Antibody Fv substitutions against UPF0434 protein Mnod_1613

A loop isoleucine, met by aromatic side chains from both VH and VL, marks the modelled binding site on UPF0434 protein Mnod_1613 from Methylobacterium nodulans. Nothing here is measured in a lab: the structures are predicted, and every effect is judged from the computed interface.

Target: MADMPSVEPTRIDPKLLELLVCPLTKGRLEYDSARQELISRSAKLAYPIRDGIPIMLPEEARPLAD

Starting Fv: VH: EVQLVESGAEVKKPGSSVKVSCKASGYTFLIFAIHWVRQAPGQGLEWMGGIFVFNGKAYYAQKFQGRVTITADESTSTAYMELSSLRSEDTAVYYCARNNLYYYYALAVWGQGTTVTVSS VL: QSALTQPASVSGSLGQSVTISCTGTSSDVGNLKYVSWYQQHPGKAPNLMIYETNRPSGVSNRFSGSKSGNTASLTISGLQAEDEADYYCSSAAGNFTWVFGGGTKLTVL

Modelled complex:
């Protein structure tokens, strides 16, 4: 069986997700594959994933609503 | 202790290639990037490229595009930089460096440097 | 020429302060993103002193970084003889690429 190129968003390596924590709170991160974000509920921030690479910087993160 | 240990000095002829290794220890290799920075005698630092270990994706300075290949082997915690078509101006010390946690553009840990001499 | 311009040399007397500038000179580094500063003594690997305005653990609080417009600055207060070294700034150049400034030799008088 030949693999076909996928047009879906690149999924983050689960091993990587297991190792990453929020830089501000050290809390767990939730992966939002549709938005390509790593969500820190504790910091109320969503860290972007760009070109398959997590950008774990608060100044680049999207604030979550109150 | 976090360490990056590079391979030994190299003497090369013009037109050949060199491959420098960078063995990492004391930290979780997967979640960092490895950068390669060179310094010719009496000159400044020059960023060559870097690699994200978790997906093997490498990024290169335009000057080196097509001549440099950067790879990483998670199983041995080792990164590699190969520079081809060597010229005398490639004589330099070649450093590997690791970014600060989550801060890709901050090089917190450096190898000892590998001297590459290109002469006929 | 580097896309980041630093003075070739600066000097200061023991106990005084100096500032080393780093100016973006191309479209690739126009807004100076993710600026870092490195100290290098002769024959040694570089050492990270500042990333943006943060100071790594173990770096003296005599070192500080700032940025205004397209210029970043490293300020060293209370100059000591050991501060005599070469200093490099760096900046993101887009698409996970990077550039160093040309370096500044600090002489302590």
């Amino acid at each position: 069986m030949a693999d076909m190129p996928s047009v879906e968003p690149t999924r983050i390596d689960p091993k990587l997700l297991e190792l990453l924590v929020c830089p501000l709170t050290k809390g767990r991160l939730e992966y939002d594959s549709a938005r390509q974000e790593l969500i820190s509920r504790s910091a109320k921030l969503a860290y972007p994933i760009r070109d398959g690479i997590p950008i774990m910087l608060p100044e680049e993160a999207r604030p979550l609503a109150d | 202790e976090v360490q990056l240990v590079e391979s030994g000095a190299e003497v090369k002829k013009p037109g050949s290639s060199v491959k420098v290794s960078c063995k990492a220890s004391g930290y979780t290799f997967l979640i960092f990037a490895i950068h390669w920075v060179r310094q010719a005698p009496g000159q400044g630092l020059e960023w060559m490229g870097g690699i994200f270990v978790f997906n093997g994706k490498a990024y290169y300075a335009q000057k080196f595009q097509g001549r440099v290949t950067i790879t990483a082997d998670e199983s041995t915690s080792t990164a590699y930089m190969e520079l081809s078509s060597l010229r005398s101006e490639d004589t330099a010390v070649y450093y590997c460096a690791r970014n600060n946690l989550y801060y890709y553009y901050a090089l917190a840990v450096w190898g000892q440097g590998t001297t590459v001499t290109v002469s006929s | 020429q580097s896309a980041l311009t630093q003075p070739a040399s600066v000097s200061g007397s023991l106990g005084q302060s100096v500032t080393i500038s780093c100016t973006g000179t191309s479209s690739d580094v126009g807004n100076l993103k993710y600026v870092s500063w490195y100290q290098q003594h002769p024959g040694k690997a570089p050492n990270l002193m500042i990333y943006e305005t943060n100071r790594p653990s173990g770096v003296s609080n005599r070192f500080s970084g700032s940025k205004s417009g397209n210029t970043a600055s490293l300020t060293i207060s209370g100059l000591q003889a050991e501060d005599e070294a070469d200093y490099y700034c760096s900046s993101a150049a887009g698409n996970f690429t990077w550039v160093f400034g040309g370096g500044t030799k600090l002489t302590v008088l």

Numbering is sequential along each chain rather than by an antibody scheme. Binder residues carry VH or VL, and all others belong to the target. The isoleucine, I53, touches VH F52, VH F54, VH Y59 and VL F96, while nearby D51 pairs with VH K57. CDR-H1 lies against the helix bearing K15, L16 and L19, and CDR-H3 and CDR-L1 meet at L57. Each mutant is built on and compared with the reference, the best design so far.

1. VL A92->P leaves computed binding about level. Neither side chain at this CDR-L3 position keeps contact with the target. Elsewhere, CDR-H3 picks up L20, I55 and a backbone hydrogen bond with M56, while VH Y59 slips off I53. The starting Fv remains the reference.

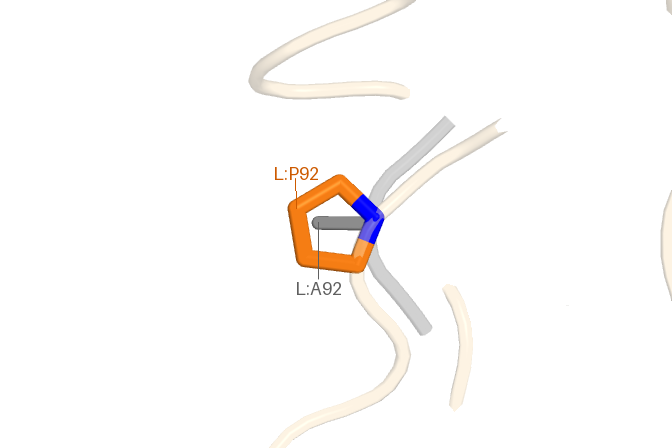
VL A92->P, with the old side chain gray and the new one orange; target residues, blue in close-ups, are too distant to appear here. Throughout, dashed lines are the polar contacts of just the one model drawn; only those that persist from model to model count as bonds in the text.

2. With VL N31->G, the modelled interface deteriorates. This CDR-L1 position has no lasting target contact before or after. VH Y102 loses L20, but VH L101 takes it up and other contacts form, so the contacts offer no clear explanation. The substitution is dropped.

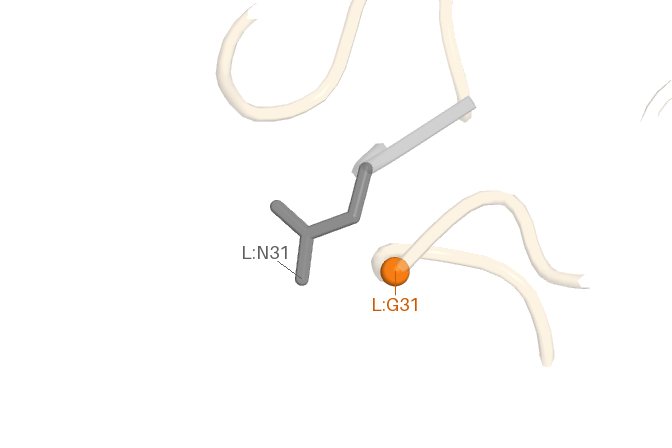
VL N31->G, with no target residue near enough to draw.

3. VH I31->W / VH F52->R / VH Y59->D comes out roughly even in the prediction. In CDR-H1, the isoleucine touches L16, L19 and L20; the larger tryptophan gives up L19 and adds I12, L17 and P54. In CDR-H2, the arginine keeps I53 and forms a salt bridge with D51, but the aspartate loses the tyrosine's hydrogen bond to D51 and its contact with I53. The pose shifts, and gains may cancel losses. The reference stands.

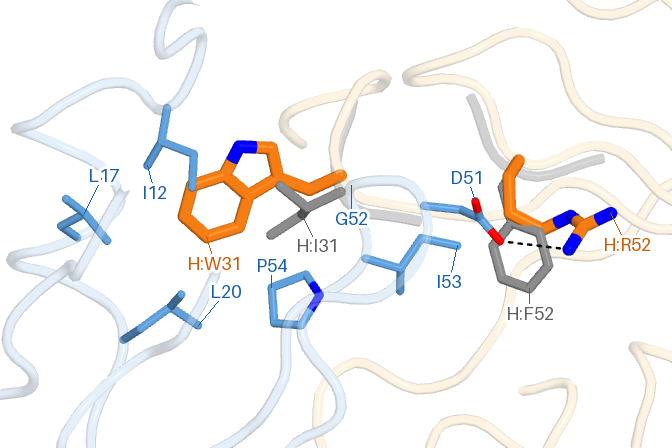
VH I31->W / VH F52->R near I12, L17, L20, D51 and I53, with the old binder laid onto the new pose.

4. VH F52->W / VH Y102->E / VL F96->T is predicted to bind far more weakly and is discarded. The mutant cannot be placed reliably, so only the old contacts are informative. Both phenylalanines rest on I53, and VH Y102 in CDR-H3 covers L20, P23 and M56 while hydrogen bonding to the V21 backbone. A carboxylate and a small polar side chain probably suit these nonpolar surfaces poorly, though the three effects cannot be separated.

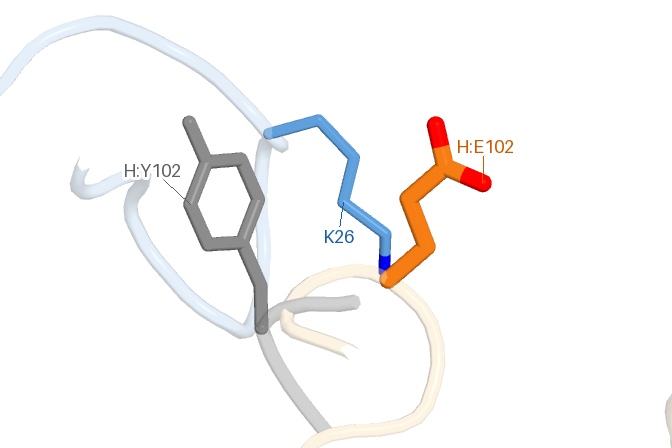
VH Y102->E and target K26, with the old binder superimposed on the new pose.

5. For VH L30->E / VH F54->V / VL Y34->V, computed binding goes down sharply. In the reference, which is retained, VH L30 lies against K15 and L19, VH F54 spans L16, G52, I53 and P54, and VL Y34 touches L57 and hydrogen bonds to E60. Valine has neither a ring's reach nor a hydroxyl, so several parts of the interface may loosen together. No dependable pose is available to confirm this.

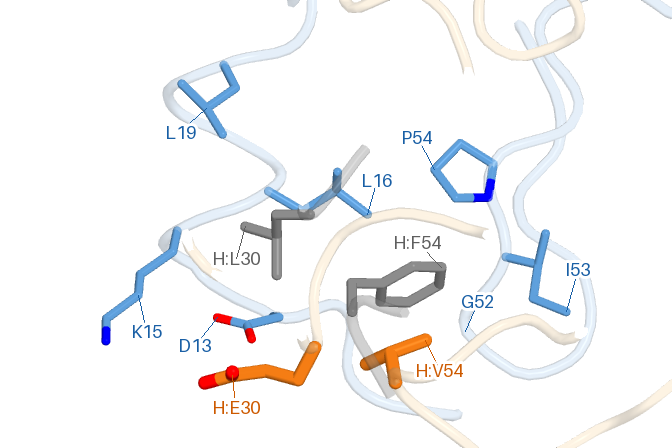
VH F54->V / VH L30->E beside D13, K15, L16, L19 and the G52 to P54 stretch.

6. VH L30->Q / VH Y103->N / VL F96->Q comes out far behind in the prediction and is set aside. Polar amides replace side chains that cover K15 and L19, L57, and I53 and I55, respectively. Lost hydrophobic contact is a plausible cause, but the new pose is uncertain and no single substitution can be blamed.

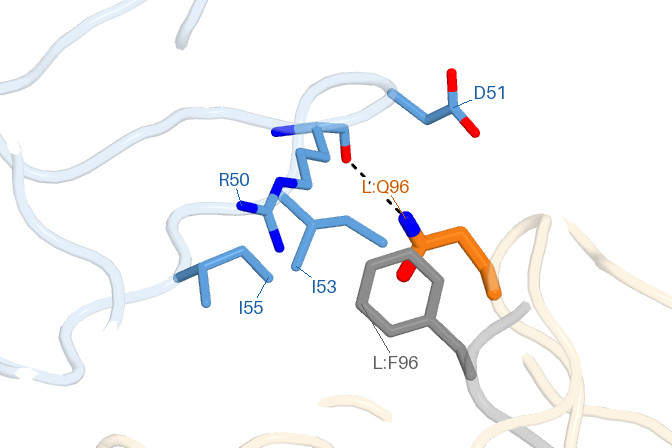
VL F96->Q with target R50, D51, I53 and I55.

7. VH L30->F improves the modelled interface. Where leucine touches K15 and L19, phenylalanine lies against D13, K15 and L16. The broad ring may fit this end of the helix better, covering L16 and the aliphatic part of K15. This mutant becomes the reference.

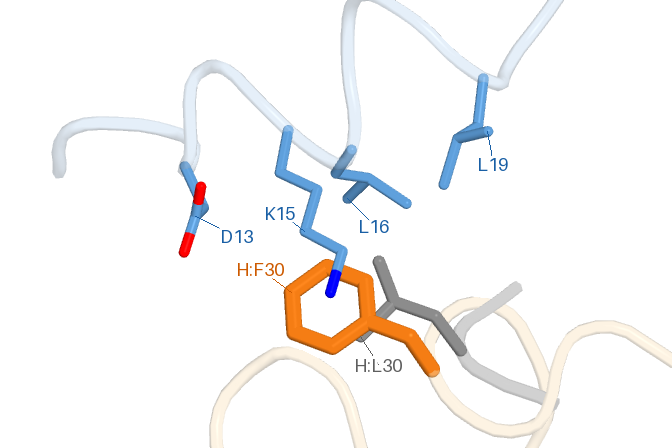
VH L30->F with target D13, K15, L16 and L19.

8. VH F30->R / VH Y104->I / VH A108->D is predicted to bind more weakly. The arginine forms a salt bridge with D13 and trades L16 for L19, but it puts a positive charge beside K15, whose salt bridge with framework residue VH E74 disappears. Repulsion may outweigh the new pairing, although the CDR-H3 substitutions could also contribute. There, VH 104 only grazes the target around I55 as either residue, and VH 108 makes no lasting contact. None of this is carried forward.

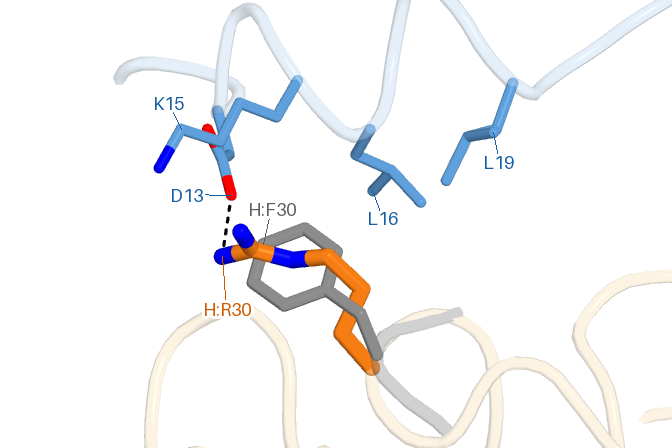
VH F30->R among D13, K15, L16 and L19.

9. With VH I31->L / VH Y104->I / VL A92->P, computed binding goes up. The leucine keeps L19 but loses L16, the new isoleucine brushes I53 and I55 where tyrosine brushes I55 and L57, and the proline stays off the target. These contacts do not account for the gain. The proline alone is neutral in mutant 1, which hints at the VH pair or the combination. All three enter the reference.

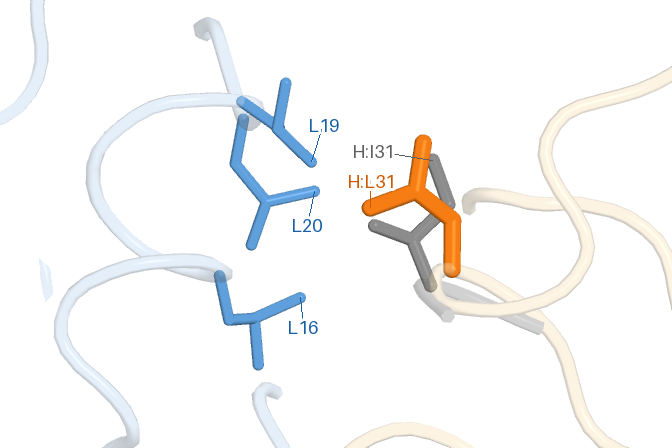
VH I31->L beside L16, L19 and L20.

10. VL F96->V comes out behind in the prediction. The CDR-L3 phenylalanine reaches R50, I53 and I55, whereas valine reaches only I53. VH K57 also loses its salt bridge with D51, though VH Y59 and VL N95 find hydrogen bonds to the target backbone. Valine is still nonpolar, so this surface seems to need size as well as hydrophobicity. Phenylalanine stays.

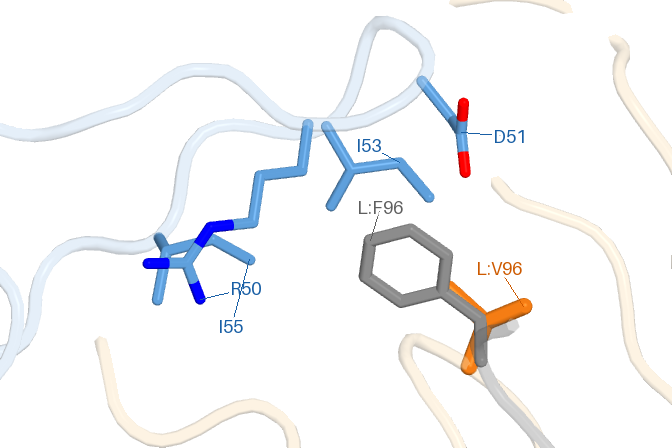
VL F96->V against R50, D51, I53 and I55.

11. The modelled interface deteriorates greatly with VH F30->W / VH F52->V / VH Y103->I. The original rings cover the D13, K15 and L16 patch, I53, and L57, respectively, and the mutant has no trustworthy pose. Tryptophan may crowd the helix, or the beta-branched replacements may fit their partners poorly despite being nonpolar. The reference is unchanged.

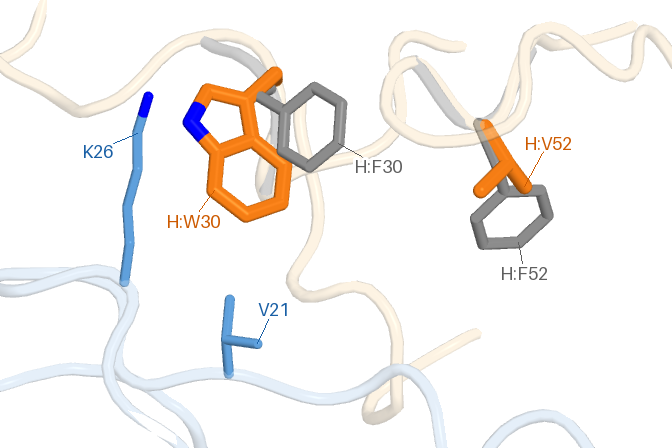
VH F30->W / VH F52->V with target V21 and K26, the old binder overlaid on the new pose.

12. VH N55->V / VH Y59->N / VH I104->Y is predicted to bind about as well as the reference and is not adopted. In CDR-H2, valine settles on G52, which the old asparagine only skims. VH 59 loses D51 and I53, and the VH K57 salt bridge goes too. The restored tyrosine at VH 104 rests on I55 and L57, so added packing may offset the lost polar bonds.

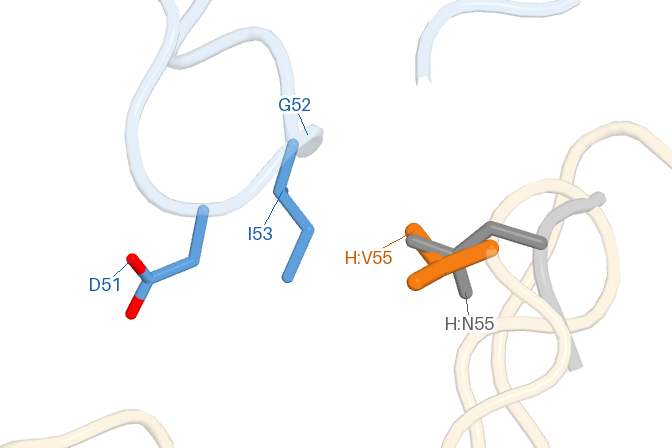
VH N55->V next to D51, G52 and I53.

13. Computed binding goes down with VH Y103->D. Tyrosine lies against L57, while aspartate hardly reaches it. A short, charged side chain is probably a poor neighbour for leucine, since a carboxylate is costly to shield from water. New contacts from VH L101 to L16, L20 and P54 do not make up the difference, and the substitution is dropped.

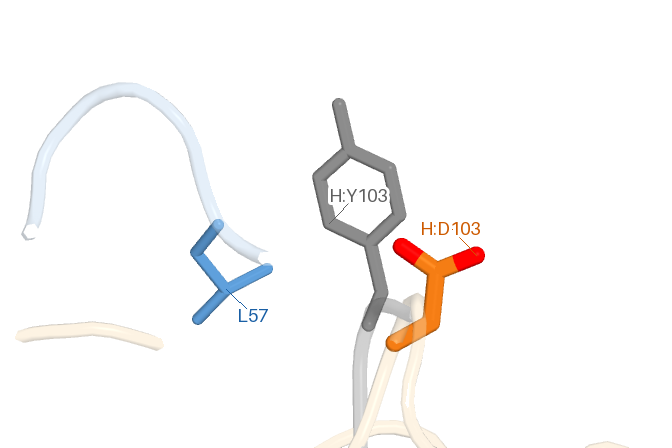
VH Y103->D beside target L57.

14. VH Y103->N / VH L107->I / VL G94->R comes out slightly ahead in the prediction and becomes the reference. Asparagine keeps the contact with L57; the other two positions, in CDR-H3 and CDR-L3, have no stable target contact before or after. The small gain cannot be assigned to any one of them. Asparagine is about the size of aspartate, which suggests that charge is the problem in mutant 13. Its acceptance here also points to the other substitutions, or the combination, in mutant 6.

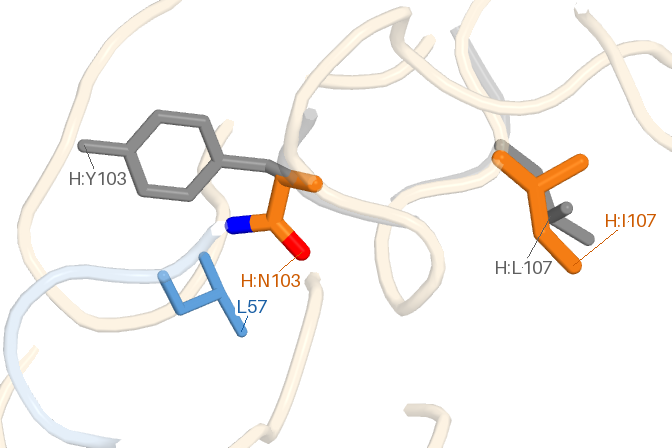
VH Y103->N / VH L107->I with target L57.

15. VH F30->L / VH N100->I / VH A106->S makes little difference to the modelled interface. Leucine keeps K15 but loses D13 and L16, and neither CDR-H3 position holds the target in either form. Meanwhile VH N55 gains a hydrogen bond to the G52 backbone, VH I104 closes on I53 and I55, and VL Y34 loses E59. Given mutant 7, the gains may compensate for the missing ring. The reference is kept.

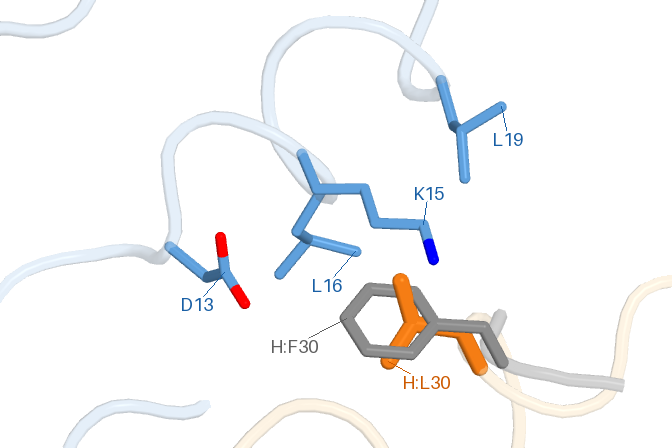
VH F30->L near D13, K15, L16 and L19.

The best design overall is mutant 14, which carries VH L30->F / VH I31->L / VH Y103->N / VH Y104->I / VH L107->I / VL A92->P / VL G94->R. It is predicted to bind far more tightly than the starting Fv, with moderate confidence in the modelled interface.

Final Fv: VH: EVQLVESGAEVKKPGSSVKVSCKASGYTFFLFAIHWVRQAPGQGLEWMGGIFVFNGKAYYAQKFQGRVTITADESTSTAYMELSSLRSEDTAVYYCARNNLYNIYAIAVWGQGTTVTVSS VL: QSALTQPASVSGSLGQSVTISCTGTSSDVGNLKYVSWYQQHPGKAPNLMIYETNRPSGVSNRFSGSKSGNTASLTISGLQAEDEADYYCSSPARNFTWVFGGGTKLTVL

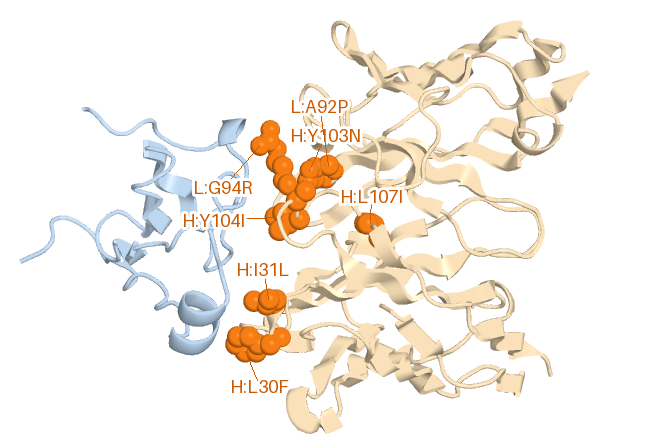
The final complex, with the target pale blue, the binder pale orange and side chains that differ from the start as orange spheres.

The predictions favor a largely aromatic surface over the target's hydrophobic loop and helix. Single substitutions support phenylalanine at VL 96, across R50, I53 and I55, and at VH 30, against D13, K15 and L16. VH F52 and VH F54 cover I53, VH Y102 covers V21, P23 and M56, and VL Y34 joins L57 to E60, though these rings are only ever replaced alongside other changes. Leucine serves at VH 31 against L19, and VH 103 accepts a neutral tyrosine or asparagine against L57.

Around this core, the favored design pairs charges: VH K57 with D51, VH E74 with K15, and VL K33 with E60. VH Y59 adds a hydrogen bond to D51 but appears replaceable when other contacts compensate. The predictions disfavor shrinking VL F96, a negative charge at VH 103, glycine at VL 31 and, less certainly, a positive charge beside K15. The largest computed losses all come from replacing several hydrophobic contact residues at once.